Biochemist: A lone cysteine sits in a glutamate-rich helix of our target, an acyl carrier protein, and a nanobody is positioned over it.

The target sequence is MNMADDVRELLKKHFWEMADDSSLSTGKQSTLPEDACEFFEEYAEKFHVDMASFNFRRYFPNEGIRFLPNAILPKYLQTDHHEPEPLTVNMLIESAKAGRWLYG

The starting nanobody is QVQLVESGGGLVQAGGSLRLSCTASGRTVSDLYMAWFRQAPGKERDRVSAIYRFIGVTWYHDSVKGRFTISRDNAKNTVYLQMNSLKPEDTAVYYCAASERFRGRGESGYAYWGQGTQVTVSS

In silico complex, binder last:
Amino acid sequence: MNMADDVRELLKKHFWEMADDSSLSTGKQSTLPEDACEFFEEYAEKFHVDMASFNFRRYFPNEGIRFLPNAILPKYLQTDHHEPEPLTVNMLIESAKAGRWLYG
Amino acid sequence: QVQLVESGGGLVQAGGSLRLSCTASGRTVSDLYMAWFRQAPGKERDRVSAIYRFIGVTWYHDSVKGRFTISRDNAKNTVYLQMNSLKPEDTAVYYCAASERFRGRGESGYAYWGQGTQVTVSS
Repeated sequence: MNMADDVRELLKKHFWEMADDSSLSTGKQSTLPEDACEFFEEYAEKFHVDMASFNFRRYFPNEGIRFLPNAILPKYLQTDHHEPEPLTVNMLIESAKAGRWLYG
Repeated sequence: QVQLVESGGGLVQAGGSLRLSCTASGRTVSDLYMAWFRQAPGKERDRVSAIYRFIGVTWYHDSVKGRFTISRDNAKNTVYLQMNSLKPEDTAVYYCAASERFRGRGESGYAYWGQGTQVTVSS
């Protein structure tokens, strides 16, 4: 079994079967941020991927506080205002092969 | 073989602040998956905040996001929970929890526990 297949099996364990161009962060098959955190922790440990350059919020921006919709939110409670960048299965496979996160 | 000691609990008025400390021995806090849990009377023990080891992020329960901040001081081998804008609903025993490996986000995912520190928020 090769590294790409091992990455795909780990994704299936945490989520579902995902095509290599599917994104964990965008689209209809996007994952919940905390579930993604759990996956990334096991992924980094299992495949020995250096995650020092990994910028989680680039892919999973803070959605803010939504249970107070009619209140003026203080600045520290506001959502990040950038769109999520795609984090695809291919990016995971290539980073695992490289031993480090390649995409920031 | 990790030992955790919490401190910093107490009685505080609503709107006030407290800082909880969790000092670890046996392992460096940067090598541990650490979290704060709390348990109100008659309730289950719920995870309030966590630090992820490999991806370097912090997590907060929606009920405390924006009010609580988890941090660590490697020199003191201590993890903190800064609690601001405290509400009576935050009244609970707060527990520091740790594990050497990631095993999930629930209570069963953490192998080491402190004895707890009481936080009481009066109106």

Structural biologist: All structures and effects on binding here are computed estimates, untested by experiment. Numbering runs sequentially along each chain, without an antibody scheme. That cysteine is the target's C37, and its acidic neighbors include E34, D35, E38, E41 and E45. The nanobody approaches mainly through its CDR2 and CDR3 loops.

Biochemist: Each variant builds on the best design so far, the working design. What does R105E do in the binder's CDR3?

Structural biologist: The modelled interface deteriorates. The arginine forms salt bridges with target E34, D35 and E38, whereas the glutamate variant has no reliable placement. An acid facing that cluster is probably repelled, so R105 stays.

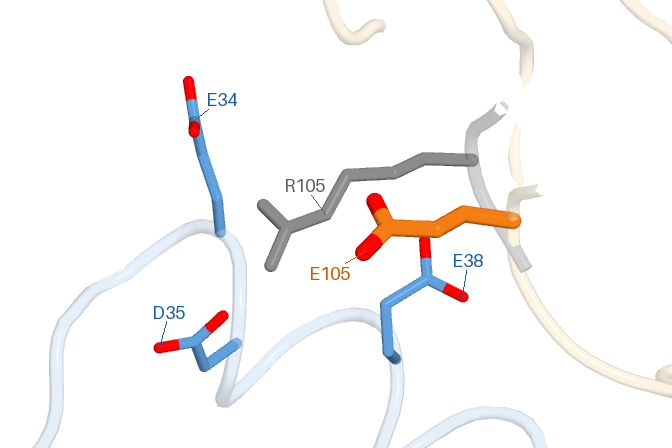
Binder change R105E beside target E34, D35 and E38, with the old side chain gray, the new one orange and target residues blue. Here and below, any dashes link polar atoms that lie close in one sampled model; the description keeps to bonds found in a majority of the models.

Biochemist: What about F54L in CDR2 with S108D in CDR3?

Structural biologist: The modelled interface improves, and both join the working design. Like phenylalanine, leucine rests against target E41, A44 and E45 and keeps a backbone hydrogen bond to E41. Position 108 has no persistent contact either way, and binder Y52 loses its hydrogen bond to target E34. These contacts don't explain the gain, and neither change can take sole credit.

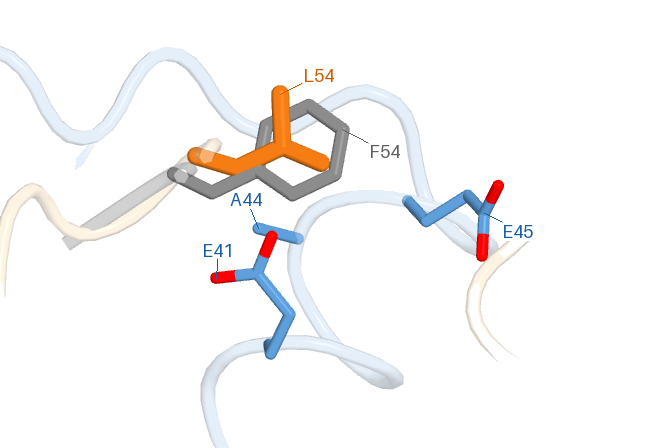
Binder change F54L with target E41, A44 and E45.

Biochemist: And Y52N with I55W, both in CDR2?

Structural biologist: The modelled interface deteriorates sharply, leaving no dependable pose. In the working design, binder Y52 lies across target C37, E38 and E41, while I55 nestles among target C37, F40, M51 and F54. Asparagine may cover too little, or tryptophan may crowd that hydrophobic patch. Both are dropped.

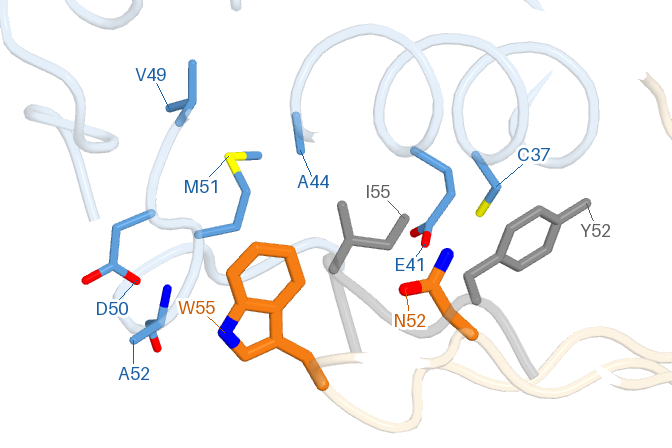
Binder changes I55W and Y52N, overlaid on the earlier pose, with target C37, E41, A44 and V49 through A52.

Biochemist: How does E107P fare in CDR3?

Structural biologist: It is rejected because the modelled interface deteriorates. Neither residue touches the target consistently, so contacts offer no explanation. Proline restricts the backbone and might distort the loop.

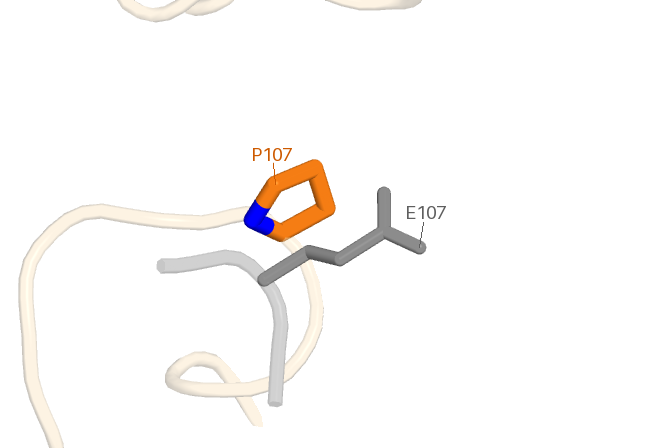
Binder change E107P, with no target residue near enough to draw.

Biochemist: Suppose I55L in CDR2 comes with F102D in CDR3?

Structural biologist: There is a large deterioration in the modelled interface, and neither is kept. No trustworthy pose emerges. Binder F102 had lain along target E38, E41 and E42, with a backbone hydrogen bond to E45. Aspartate would put negative charge among those acids, while leucine reshapes the side chain in the hydrophobic patch. Either could be responsible.

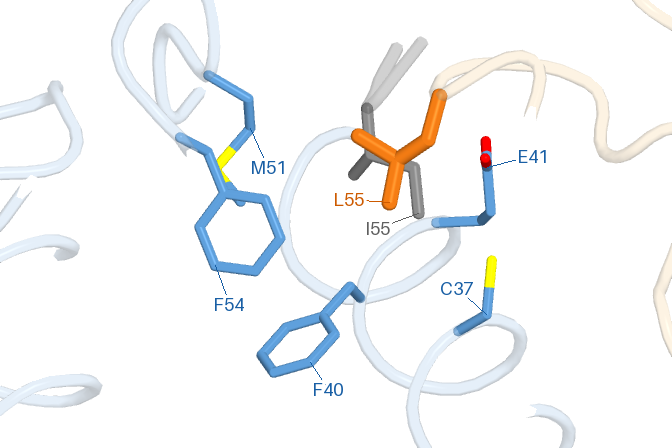
Binder change I55L with target C37, F40, E41, M51 and F54.

Biochemist: What if the binder takes I55R and R105I together?

Structural biologist: The modelled interface deteriorates, so the working design stands. The nanobody adopts a different pose: R55 leaves the hydrophobic patch for target E45, and I105 meets target M51 and A52 in place of the acids arginine paired with. Each side chain seems to find chemistry that suits it, without making up for the original arrangement.

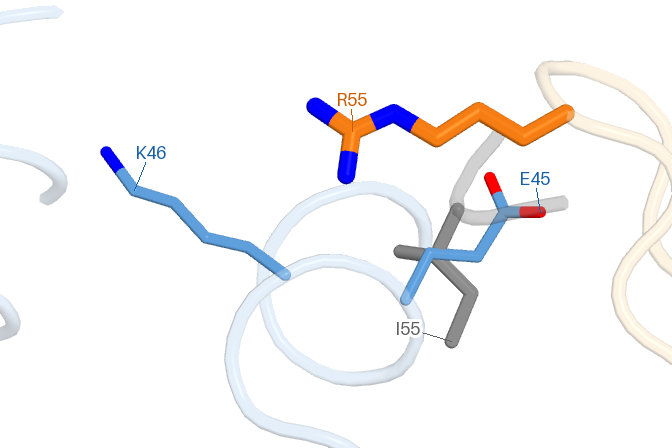
Binder change I55R with target E45 and K46, the old binder overlaid on the new pose.

Biochemist: How about Y52M in CDR2 plus G104N in CDR3?

Structural biologist: The pair makes the modelled interface deteriorate badly and is discarded. With no credible pose, I can only describe what is replaced: a tyrosine covering target C37, E38 and E41, and a glycine grazing E38. Losing the ring or the glycine's backbone freedom might matter.

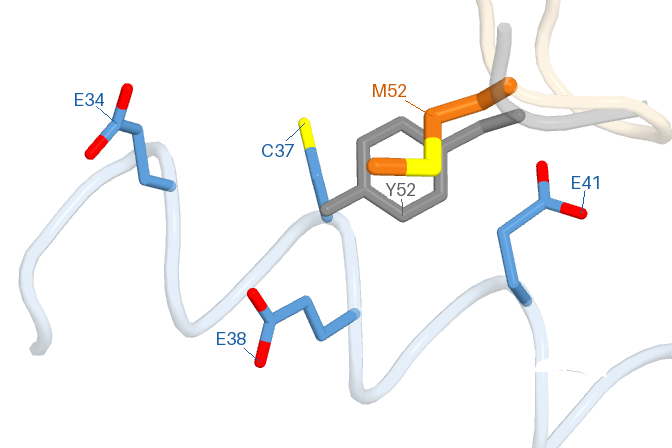
Binder change Y52M with target E34, C37, E38 and E41.

Biochemist: And R101L with G104M, both in CDR3?

Structural biologist: The modelled interface deteriorates, and the pair is set aside. Binder R101 only brushes target E45, and leucine makes no lasting contact. Methionine skims target E38 much as glycine does. Such small differences explain little, though the loop may prefer glycine at 104.

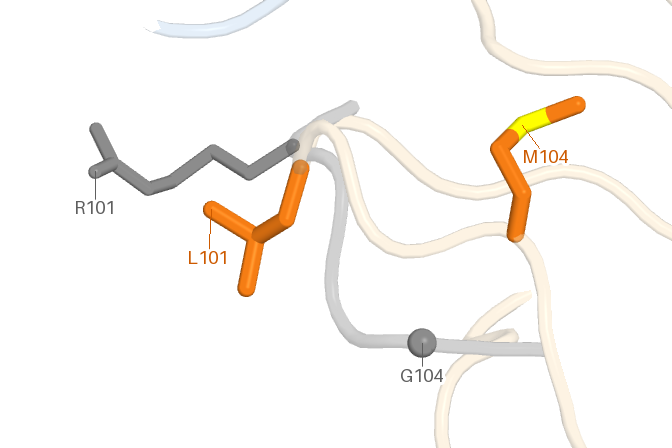
Binder changes G104M and R101L, the old binder overlaid on the new pose, with no target residue within drawing range.

Biochemist: What happens with Y33D in CDR1?

Structural biologist: This time the modelled interface improves, and D33 is carried forward. Like the tyrosine, it touches target E41, now bringing two negative charges close together, which is normally unfavorable. However, binder R53 gains a salt bridge to target E45. The benefit may be indirect, through repositioning of neighboring side chains.

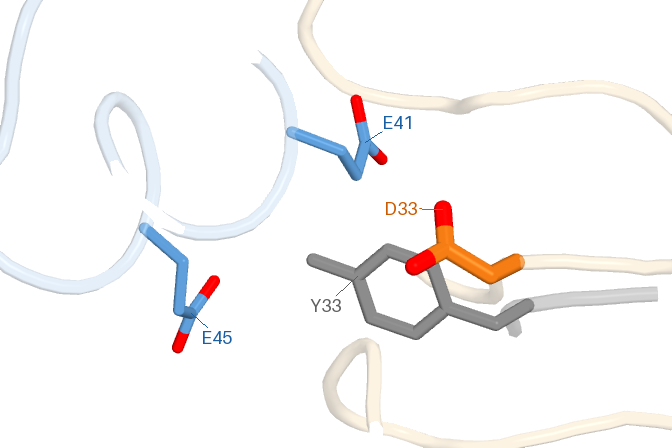
Binder change Y33D with target E41 and E45.

Biochemist: What comes of M34V in CDR1 with L54Y in CDR2?

Structural biologist: The modelled interface deteriorates, so neither is adopted. Binder position 34 has no stable target contact, and tyrosine retains leucine's contacts with target E41, A44 and E45. Nearby, binder D33 loses its contact with E41, and R101 replaces R53 as the salt-bridge partner of E45. That reshuffling may be costly, but I can't assign it to one change.

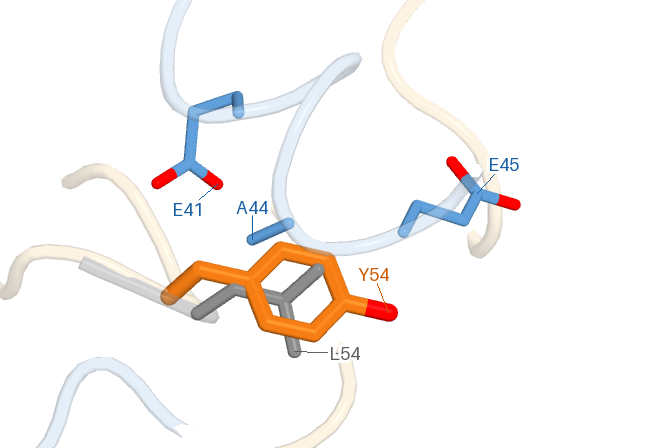
Binder change L54Y with target E41, A44 and E45.

Biochemist: Does Y52L in CDR2 with F102Y in CDR3 make a difference?

Structural biologist: The modelled interface holds about level, and the working design is unchanged. Leucine still reaches target C37 and E41 but misses E38, while the new tyrosine hydrogen-bonds to E38. Binder R47 and K65 gain salt bridges to target E38 and E34 respectively, but R105 loses its bridge to E38. Gains and losses may cancel, and a ring at binder position 52 is evidently not indispensable.

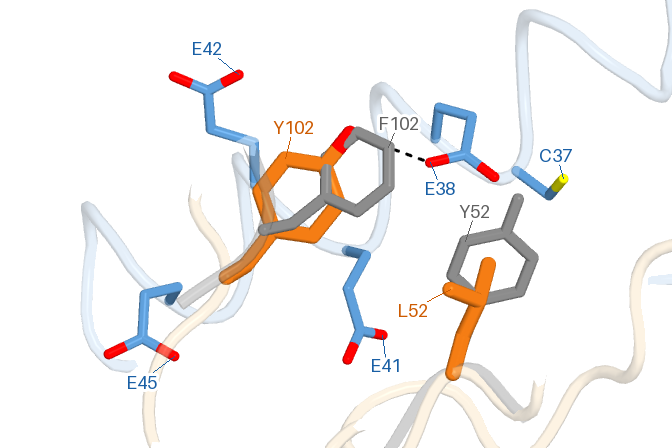
Binder changes F102Y and Y52L with target C37, E38, E41, E42 and E45.

Biochemist: What does G56N do in CDR2?

Structural biologist: It improves the modelled interface and enters the working design. Neither residue has a sustained target contact, so the reason is unclear. Asparagine can adopt turn conformations often occupied by glycine, and might steady the loop beside binder I55.

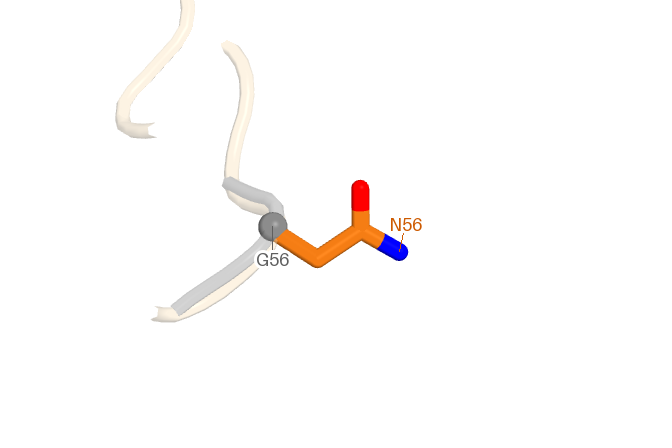
Binder change G56N, with no target residue close enough to show.

Biochemist: And combining I55L with R105V in the binder?

Structural biologist: The modelled interface deteriorates severely, with no convincing pose, and both are rejected. Valine cannot reproduce arginine's salt bridges to target E34, D35 and E38, and leucine may fit differently against target C37, F40, M51 and F54. The two effects can't be separated here.

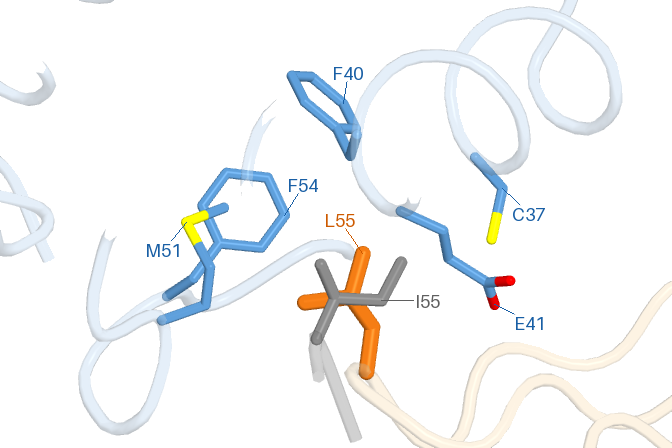
Binder change I55L near target C37, F40, E41, M51 and F54.

Biochemist: What about L54Y alongside V57W in CDR2?

Structural biologist: A steep deterioration of the modelled interface rules the pair out. Tyrosine keeps leucine's contacts, and tryptophan extends valine's reach from target C37 and F56 to P33 and E34. Meanwhile, binder D33 and F102 lose touch with target E41, and R101 with E45. Extra bulk in CDR2 may ease the other loops away.

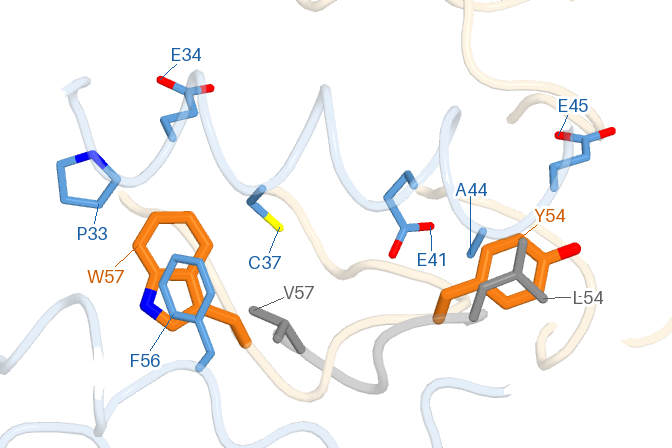
Binder changes L54Y and V57W with target P33, E34, C37, E41, A44, E45 and F56.

Biochemist: How does D33E compare in CDR1?

Structural biologist: The modelled interface is essentially unchanged, so D33 remains. The longer acid also lies against target E41, with the same closeness of like charges. This position appears to tolerate either length.

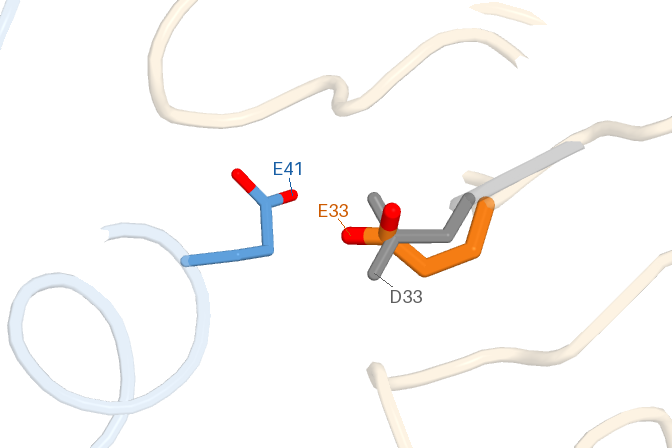
Binder change D33E with target E41.

Biochemist: What does L54Y do by itself in the binder?

Structural biologist: The modelled interface deteriorates greatly, and leucine stays. Tyrosine preserves the contacts with target E41, A44 and E45, and binder W59 even gains a hydrogen bond to target E34, so contacts don't account for the loss. The starting design accommodates phenylalanine here, so tyrosine's hydroxyl could be the difficulty, or a ring may suit the altered loop less well.

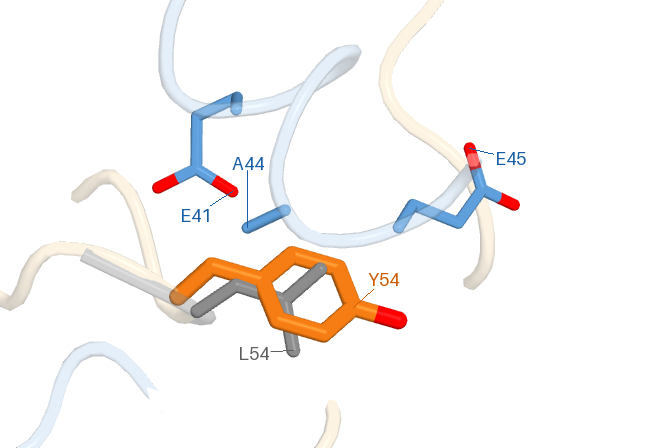
Binder change L54Y shown against target E41, A44 and E45.

Biochemist: And W59R in CDR2 with R101L in CDR3?

Structural biologist: Together they improve the modelled interface, and both are kept. Where tryptophan leans on target E34, arginine adds a salt bridge to it and reaches C37, which binder V57 no longer touches. Leucine contacts target E45 as R101 did. The new charge pairing is a plausible cause, although neither change is assessed alone.

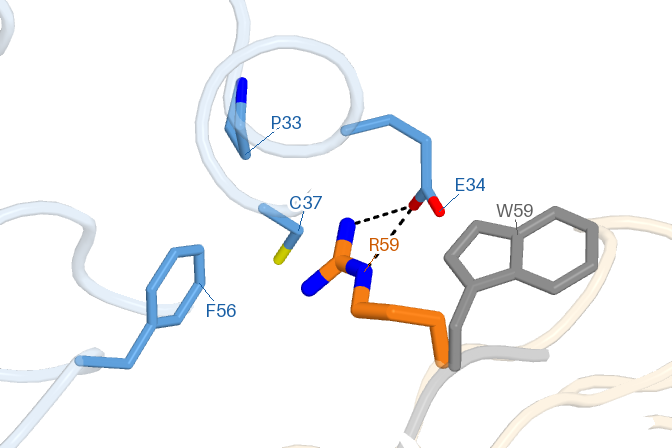
Binder change W59R with target P33, E34, C37 and F56.

Biochemist: What follows from L101D in CDR3?

Structural biologist: The modelled interface stays much the same, and L101 is retained. Leucine's packing against target E45 gives way to an acid near an acid, with little apparent cost. This position probably contributes little.

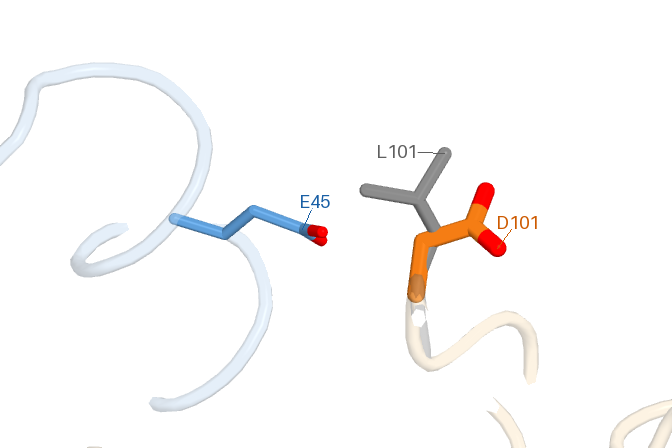
Binder change L101D with target E45.

Biochemist: And I55L alone in CDR2?

Structural biologist: The modelled interface deteriorates dramatically, so isoleucine stays. Leucine still meets target C37, F40 and F54 and keeps the backbone hydrogen bond to E41, but trades contact with M51 for packing on E41. Binder R53 gains a salt bridge to target E45, while D33 loses its contact with E41. Since these side chains are isomers, shape seems decisive: isoleucine branches nearer the backbone and may fill the patch better.

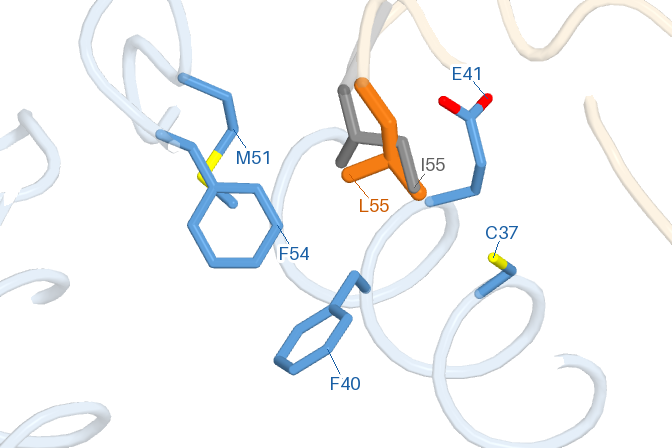
Binder change I55L among target C37, F40, E41, M51 and F54.

Biochemist: Which design comes out best overall?

Structural biologist: The one carrying Y33D, F54L, G56N, W59R, R101L and S108D. Its modelled interface is confidently predicted and greatly improved over the start.

Its sequence is QVQLVESGGGLVQAGGSLRLSCTASGRTVSDLDMAWFRQAPGKERDRVSAIYRLINVTRYHDSVKGRFTISRDNAKNTVYLQMNSLKPEDTAVYYCAASELFRGRGEDGYAYWGQGTQVTVSS

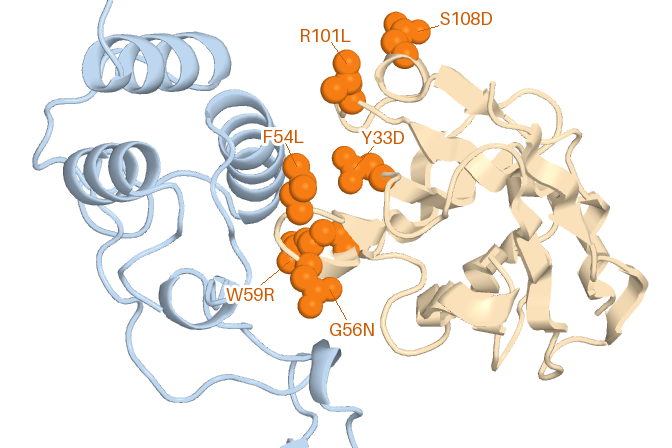
The whole final complex, with the target pale blue, the binder pale orange and side chains that differ from the start as orange spheres.

Biochemist: So what does this target want from a binder?

Structural biologist: The predictions favor a closely fitted hydrophobic contact flanked by positive charges. Binder I55 sits against target C37, F40, M51 and F54, and every variant replacing it fares worse. Leucine suits binder position 54, over target A44, while the backbone at 53 through 55 hydrogen-bonds to target E41.

Arginines serve the acidic surface, with binder R105 pairing with target D35 and E38, and R47 and R59 with E34. Binder Y52 and F102 lay rings along the helix, though leucine and tyrosine, respectively, are tolerated together. Framework residues Y60, K65 and F68 add contacts around target Y76 and L77.

The predictions also favor an acid over tyrosine at binder position 33 and asparagine over glycine at 56, while 101 is permissive. In the binder, they argue against reversing the charge at 105, tyrosine at 54, proline at 107, and even so mild a substitution as leucine at 55.